# Antibody recognition of an Azospirillum excisionase

A lysine projecting from a helix was the most distinctive residue of the site on this target, an excisionase from Azospirillum. The starting antibody Fv met it with an aromatic ring, a leucine and a negative charge. All structures and binding effects described here were computed, and none was measured.

Target sequence: MHSQSHPICVTIKDAVKMIGVGNTKFHELLNSGEIEAVKSGRQTLVLTSSLHKYVENLPRRPIKG

Starting heavy and light chains: VH: QVQLVQSGAEVKKPGSSVKVSCKASGGTIRYGNTSWVRQAPGQGLEWMGWINPEFRTTNYAQKFQGRVIITADESSNTAYMELNSLKSEDTAVYYCAKEPFEITSGFVARLLGYLAIWGQGTMVTVSS VL: DIVLTQTPLSLPVSLGDQASISCRSSQSLVDDDGDNDLHWYLQKPGQSPKLLIYKASNRESGVPDRFSGSGSGTDFTLKISRVEAEDLGVYFCSQTANPLTITFGAGTKLELK

In silico complex, binder last:
Amino acid sequence: MHSQSHPICVTIKDAVKMIGVGNTKFHELLNSGEIEAVKSGRQTLVLTSSLHKYVENLPRRPIKG
Amino acid sequence: QVQLVQSGAEVKKPGSSVKVSCKASGGTIRYGNTSWVRQAPGQGLEWMGWINPEFRTTNYAQKFQGRVIITADESSNTAYMELNSLKSEDTAVYYCAKEPFEITSGFVARLLGYLAIWGQGTMVTVSS
Amino acid sequence: DIVLTQTPLSLPVSLGDQASISCRSSQSLVDDDGDNDLHWYLQKPGQSPKLLIYKASNRESGVPDRFSGSGSGTDFTLKISRVEAEDLGVYFCSQTANPLTITFGAGTKLELK
Repeated sequence: MHSQSHPICVTIKDAVKMIGVGNTKFHELLNSGEIEAVKSGRQTLVLTSSLHKYVENLPRRPIKG
Repeated sequence: QVQLVQSGAEVKKPGSSVKVSCKASGGTIRYGNTSWVRQAPGQGLEWMGWINPEFRTTNYAQKFQGRVIITADESSNTAYMELNSLKSEDTAVYYCAKEPFEITSGFVARLLGYLAIWGQGTMVTVSS
Repeated sequence: DIVLTQTPLSLPVSLGDQASISCRSSQSLVDDDGDNDLHWYLQKPGQSPKLLIYKASNRESGVPDRFSGSGSGTDFTLKISRVEAEDLGVYFCSQTANPLTITFGAGTKLELK
């Protein structure tokens, strides 16, 4: 099984669903630049590469914790 | 179209755990959320939580937080739901269900939210 | 938390009747795109739930046109113009307006008189 080419953008609503953070926390991440977005007209589109980068940098499960 | 086939019925004793599988075919489980929904006999539908396999992120309903573990294995194209510390009131049919995933303009992904595809259900009976 | 209240809980009908089921939400279900994130499912006896209507008014592929959904914000209705035997079962509304949760109404049992 093979991944197809990955979409480069998602809406904020869908990004929140993908990484499981609430709207308030997600907007903090946007404002801090930890997650990147672009504008397309009135719509804010989140770069999926930045979502992957954010999740990759989270602490993995604690050892003996 | 994706199809979901679940593992078979289980009979469990109180205090034990159950792990139900949900295998996808006709498409990958990676994209979009897979939910688990249960239904006690004669009762309504109760959402337990979901997993996004791409990001390995989960979100659980408050009622099940601490007792439910939802996982996914992309290599087997299978999601799992484990419910611990079983009680008689956990006797129910457990469904997996999946939201549609669409790509628009070739580069914008949408998670459509509604549960379009359902597994056949797995009866879990908890009795002494 | 978003609470969905369905009425009636039981709806006895004769075949050929028009049926109408209400779902009311404690909060607006309108999302940032202007869509109403309210969906309808039918569960026939012994079967898994099946999606009928998504985003308030859109029929899922294969759903007969005697089913229609309407409403916006907090007040939603599912109508069946002419009930057939295959329509009997329990109808659930569901919301996905909260991006982190799914909730269901309690269900409406459509049954023969």

Numbering runs sequentially along each chain. The lysine, target K17, lay against heavy-chain W50 and L111 and formed a salt bridge with heavy-chain E99. Nearby, CDR-H2 covered target M18 and I19, CDR-H3 ran along target P7 to T11, and light-chain D31 and D37 paired with target K13. Each step altered the best design so far, called the parent sequence.

## Step 1: heavy-chain F55W

F55W enlarged a CDR-H2 ring that nestled among target M18, I19, L51, H52 and V55. Under this change, predicted affinity moved downward. The variant had no reliable pose, but the indole was probably too bulky for this largely hydrophobic hollow.

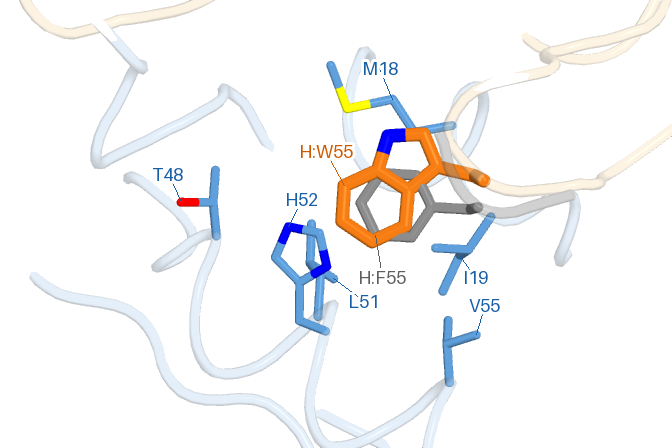
Heavy-chain F55W among target M18, I19, L51, H52 and V55, with the old side chain gray, the new one orange and target residues blue. In every panel, a dashed line is a polar contact in that particular model; a bond that most other predictions lack is treated as absent in the text.

## Step 2: heavy-chain T57F and R110Q

In CDR-H2, T57 hydrogen-bonded to the target M18 backbone and touched I19. In CDR-H3, R110 rested on target T11 and formed a salt bridge with D14. The T57F/R110Q variant was dropped, being predicted to bind worse. It could not be placed with confidence, and either the added ring or the lost charge might have been responsible.

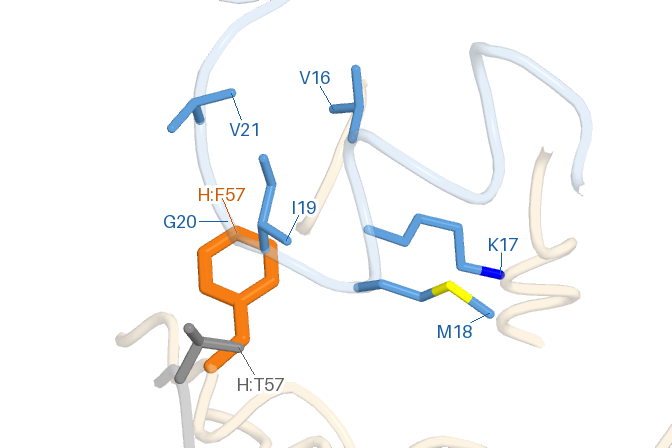
Heavy-chain T57F, laid onto the parent pose, beside target V16 through V21.

## Step 3: heavy-chain R56L and G113V

R56L replaced a CDR-H2 residue with no lasting target contact, while G113V added a side chain where CDR-H3 grazed target K17. Owing to the pair, the modelled complex weakened. Its geometry was uncertain; valine may have crowded the lysine, but the two changes were not separated.

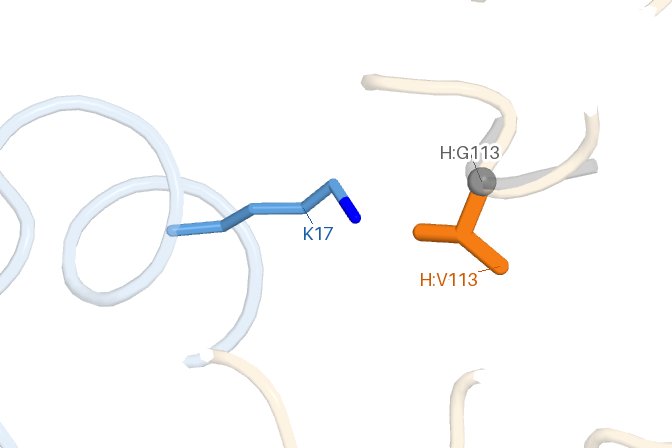
Heavy-chain G113V near target K17.

## Step 4: heavy-chain T28W and F107M

T28, in CDR-H1, had no regular target partner. F107, in CDR-H3, lay against target I8 and made backbone hydrogen bonds with I8 and C9. Under T28W and F107M, predicted affinity fell sharply. No dependable pose emerged. Flexible methionine may have supported the backbone pairing less well, though the tryptophan could also have contributed.

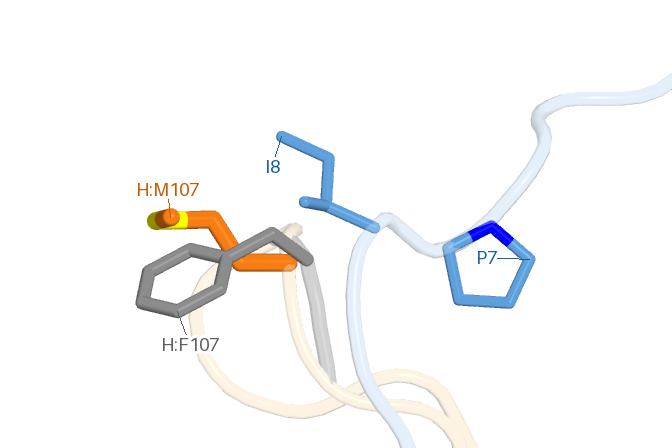
Heavy-chain F107M beside target P7 and I8.

## Step 5: heavy-chain F107I and L111P

F107I altered the same neighbor of target I8. L111P replaced a CDR-H3 leucine that touched target D14, K17 and M18 and bonded through its backbone to D14 and K17. This variant was discarded, with much poorer predicted binding and no trustworthy pose. Proline lacks a backbone NH, so it plausibly broke the link to D14, although its effect was not isolated.

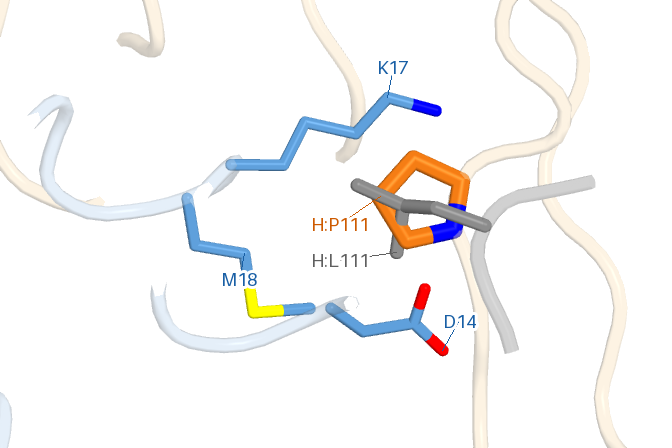
Heavy-chain L111P beside target D14, K17 and M18.

## Step 6: heavy-chain T57A

T57A removed the hydroxyl from the residue that bonded to the target M18 backbone and touched I19. The modelled complex stayed about as strong as before, and the parent sequence was retained. Alanine lost the bond but still touched I19, while heavy-chain N33 gained a hydrogen bond to the target K17 backbone. The threonine's bond was apparently dispensable, or compensated.

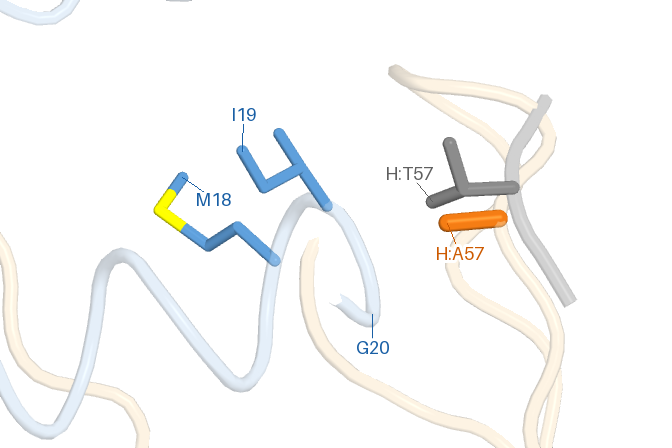
Heavy-chain T57A beside target M18, I19 and G20.

## Step 7: heavy-chain F101L and light-chain P99D

Heavy-chain F101, in CDR-H3, only brushed target P7 and M18. Light-chain P99, in CDR-L3, sat against target V16. Under F101L and P99D, predicted affinity moved upward, and both entered the parent sequence.

The leucine settled against M18 and the aspartate kept the V16 contact. Meanwhile, heavy-chain L111 lost its bond to target K17, and light-chain L100 left target V16 and V21. A closer fit to the methionine, or an acid near a lysine-bearing helix, could have outweighed these losses.

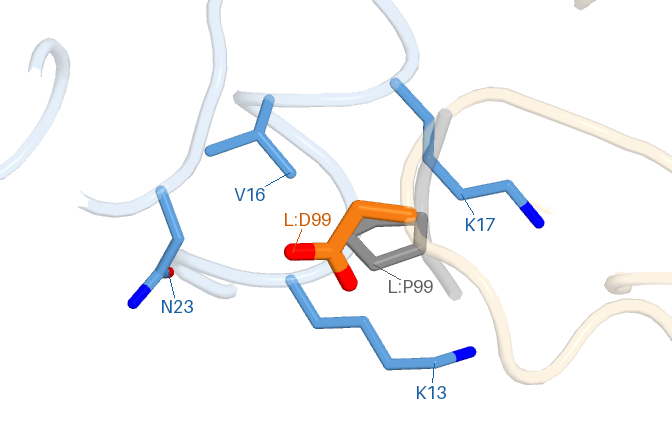
Light-chain P99D near target K13, V16, K17 and N23.

## Step 8: heavy-chain N52P and T57S

Both changes fell in CDR-H2, where N52 touched target M18 and T57 bonded to that residue's backbone. The N52P/T57S variant was dropped, as it was expected to bind far worse. Its pose was unresolved. Since alanine had been tolerated at position 57, distortion of the loop by proline seemed the likelier cause.

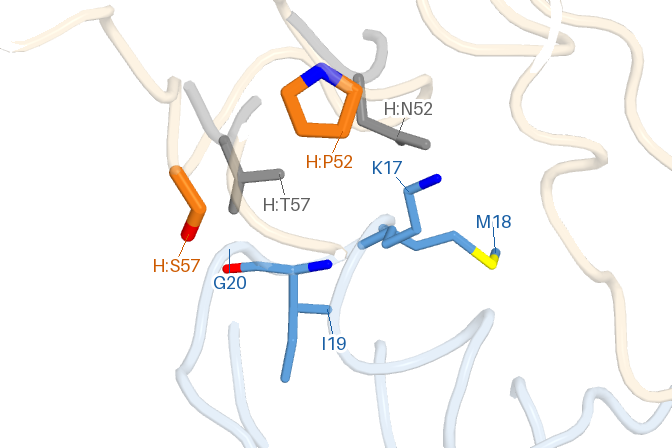
Heavy-chain N52P and T57S, laid onto the parent pose, near target K17 through G20.

## Step 9: heavy-chain N33R and F107V

In this parent, N33 of CDR-H1 hydrogen-bonded to the target K17 backbone, and F107 paired with the target C9 backbone. Owing to N33R and F107V together, the modelled complex weakened greatly and lacked a credible pose. Arginine would have brought bulk and like charge toward K17. Replacing F107 had again accompanied a large loss, but never as a lone change.

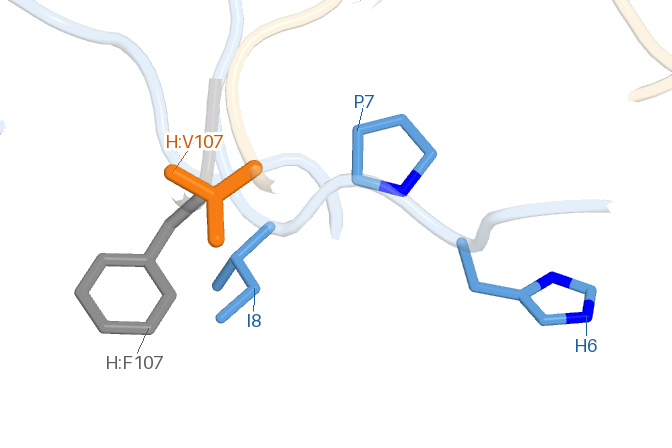
Heavy-chain F107V near target H6, P7 and I8.

## Step 10: heavy-chain G106S

G106, in CDR-H3, made no persistent contact with the target. Under G106S, predicted affinity rose, and the serine was carried forward. Its backbone formed a hydrogen bond to target H6. Light-chain L100 also gained contacts with target V16 and K17, while light-chain D99 left V16. Serine is less flexible than glycine and may have steadied the loop beside the target's N-terminal segment.

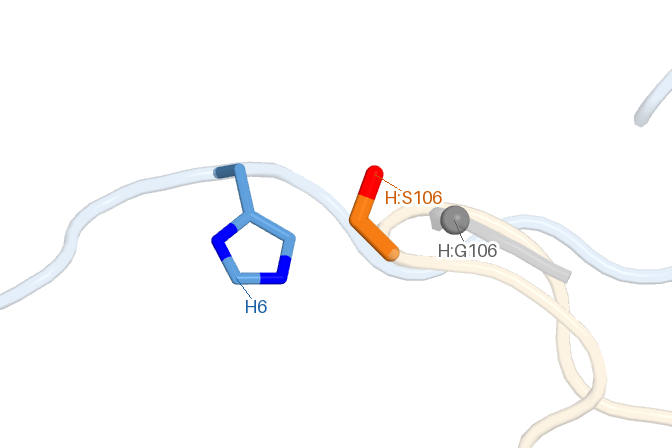
Heavy-chain G106S beside target H6.

## Step 11: heavy-chain R110K

R110 lay against target T11 and D14, forming a salt bridge with D14 close to the like charge of K13. The R110K variant was set aside, with far weaker predicted binding. Lysine scarcely reached D14 and lost both the bridge and the T11 contact. Charge alone evidently did not suffice; arginine's longer, broader side chain probably let it engage both residues at once.

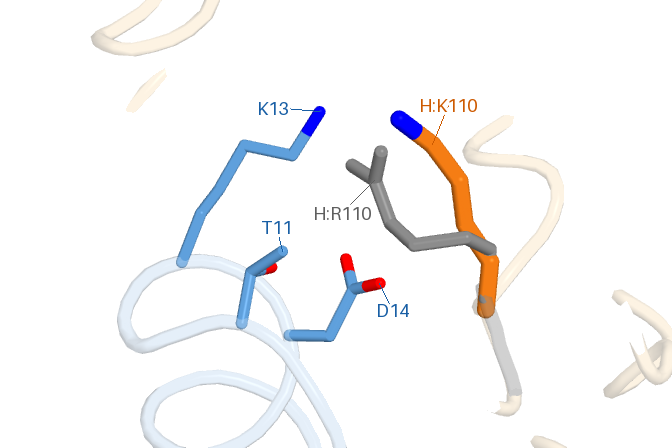
Heavy-chain R110K near target T11, K13 and D14.

## Step 12: heavy-chain R30V and V108P

R30, in CDR-H1, skimmed target H52, and V108, in CDR-H3, lightly touched target C9 and L45. Owing to R30V and V108P, the modelled complex weakened markedly.

The new valine had no stable contact, whereas proline pressed against target C9, V10 and L45. However, heavy-chain F107 lost its backbone bond to C9, and heavy-chain L101 shifted from target M18 to P7. Proline may have pulled the loop out of register, though it was not tested alone.

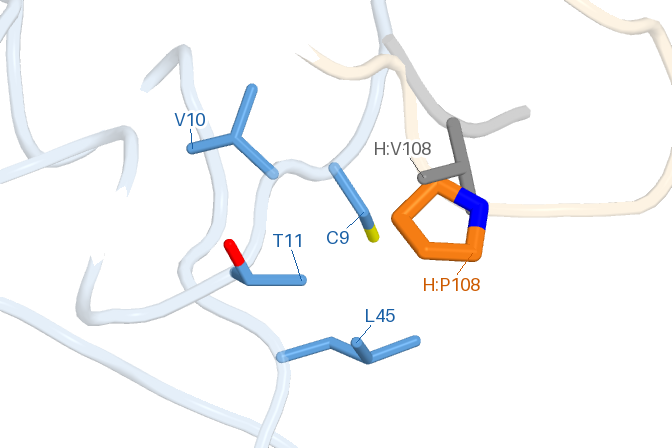
Heavy-chain V108P beside target C9, V10, T11 and L45.

## Step 13: heavy-chain N59T and T104V

Neither N59 in CDR-H2 nor T104 in CDR-H3 consistently touched the target. Under N59T and T104V, predicted affinity increased, and both joined the parent sequence.

The new threonine just reached target G20, and the valine remained out of contact. Elsewhere, heavy-chain W50 gave up target G20 and hydrogen-bonded to the K17 backbone, while heavy-chain R110 gained a hydrogen bond to target T11. The benefit was perhaps indirect, since the new side chains' own contacts did not explain it.

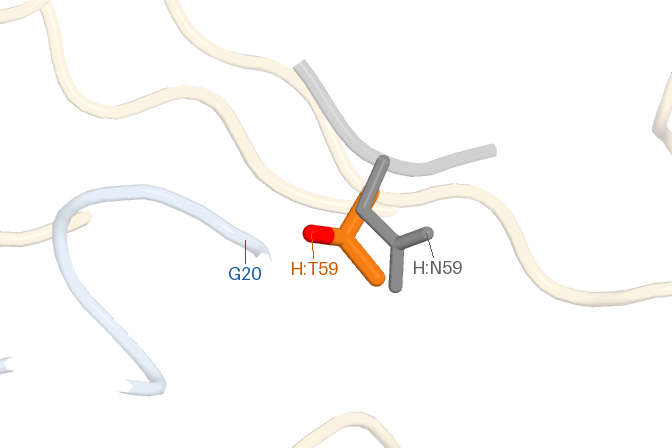
Heavy-chain N59T near target G20.

## Step 14: heavy-chain L101I

L101I exchanged the leucine lying against target M18 for its isomer. The variant was dropped, being predicted to bind less well. Isoleucine made only glancing contact with M18, as the original phenylalanine had. Leucine, which branches farther from the backbone than isoleucine, apparently matched the methionine best.

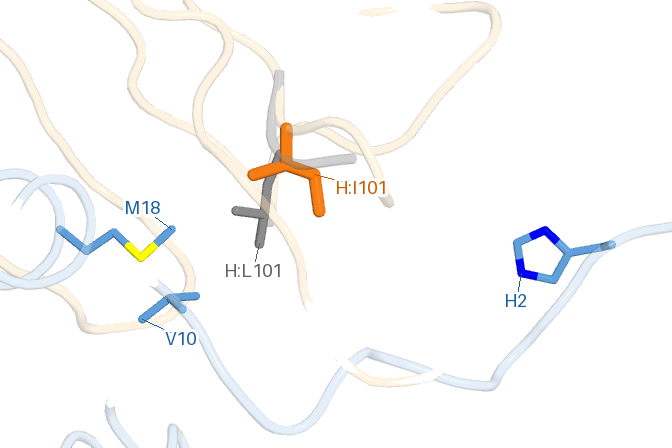
Heavy-chain L101I near target H2, V10 and M18.

## Step 15: heavy-chain A109D

A109, in CDR-H3, paired backbone to backbone with target C9. With A109D, the modelled complex held much as before, and the parent sequence stood. Aspartate preserved the pairing and added a hydrogen bond to target H2, but heavy-chain R110 lost its bond to target T11. The gain and loss may have cancelled.

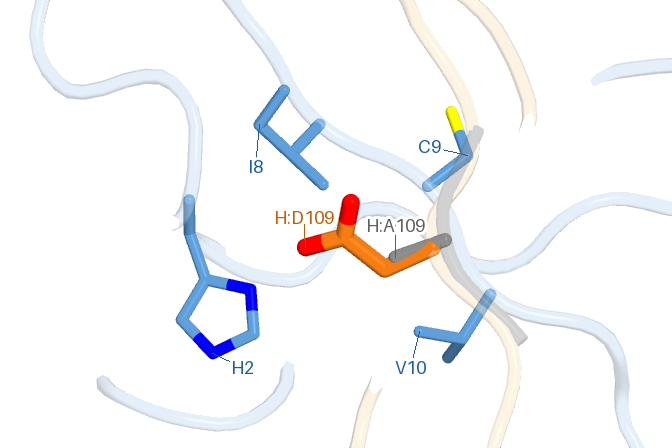
Heavy-chain A109D near target H2, I8, C9 and V10.

## Step 16: heavy-chain G113D and light-chain N98D

Heavy-chain G113 grazed target K17, while light-chain N98, in CDR-L3, had no settled contact. Under G113D and N98D, predicted affinity hardly moved, and neither was kept.

Heavy-chain D113 formed a salt bridge with target K13, and the light-chain D98 and D99 backbones bonded to target K17. Possibly offsetting this, light-chain K55 came close to the like charge of K13, heavy-chain R110 lost its bond to target T11, and heavy-chain L111 left target M18.

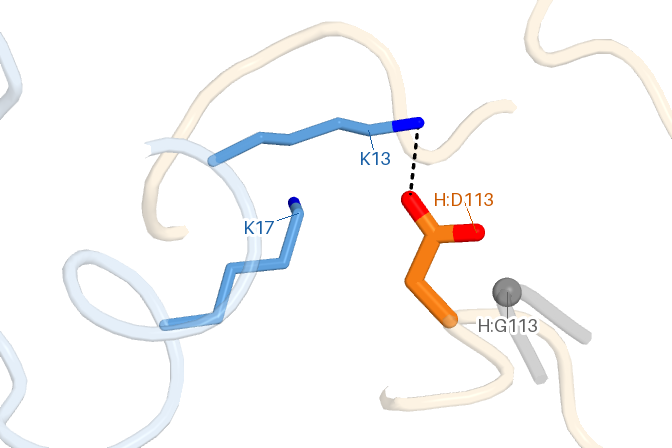
Heavy-chain G113D near target K13 and K17.

## Step 17: heavy-chain R110K and G113D

R110 now hydrogen-bonded to target T11 as well as bridging to D14, and G113 still lay at the edge of target K17. The R110K/G113D variant was dropped for weaker predicted binding.

Lysine kept the D14 bridge this time but again lost T11. Aspartate bridged to both K13 and K17, yet heavy-chain W50 lost its bond to K17 and heavy-chain L111 again left M18. The added salt bridges apparently could not make up for these losses.

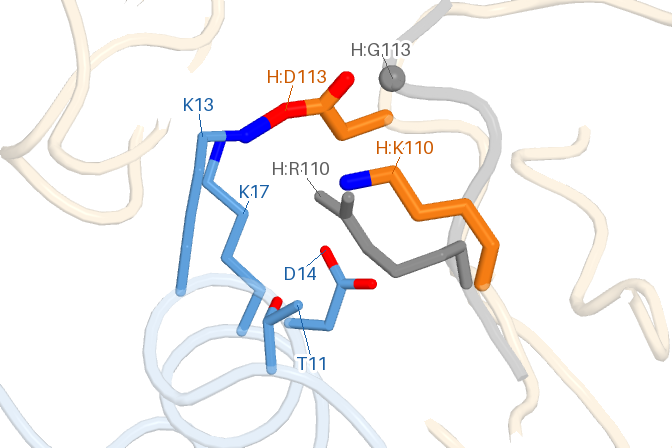
Heavy-chain R110K and G113D near target T11, K13, D14 and K17.

## The resulting design

The best design came from step 13 and carried heavy-chain N59T, F101L, T104V and G106S with light-chain P99D. It was predicted to bind far better than the start, through a confidently modelled interface, although the bond from heavy-chain S106 to target H6 was not among its main contacts.

Final heavy and light chains: VH: QVQLVQSGAEVKKPGSSVKVSCKASGGTIRYGNTSWVRQAPGQGLEWMGWINPEFRTTTYAQKFQGRVIITADESSNTAYMELNSLKSEDTAVYYCAKEPLEIVSSFVARLLGYLAIWGQGTMVTVSS VL: DIVLTQTPLSLPVSLGDQASISCRSSQSLVDDDGDNDLHWYLQKPGQSPKLLIYKASNRESGVPDRFSGSGSGTDFTLKISRVEAEDLGVYFCSQTANDLTITFGAGTKLELK

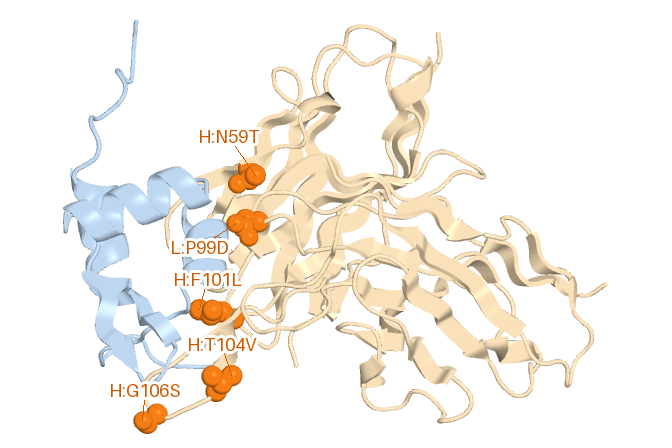
The final complex, with the target pale blue, the binder pale orange and side chains that differ from the start as orange spheres.

## What this target wanted from a binder

The predictions favored surrounding target K17 with heavy-chain E99 for its charge, W50 and L111 for its aliphatic stem, and N33 and W50 for hydrogen bonds to its backbone. Light-chain D31 and D37 supplied acids for target K13. Target T11 and D14 were better served by arginine than lysine at heavy-chain 110.

The hydrophobic surface around target M18 preferred phenylalanine to tryptophan at heavy-chain 55 and leucine to isoleucine at 101, while threonine or alanine suited 57. Along target C9, the models favored intact backbone pairing with heavy-chain F107 and A109, with serine at 106.

Variants with proline at heavy-chain 52, 108 or 111, or without F107, were all predicted to bind far worse, though each carried a second change. Further acids at heavy-chain 109 or 113 added polar contacts without a predicted gain, so the models favored preserving the existing fit over simply adding charge.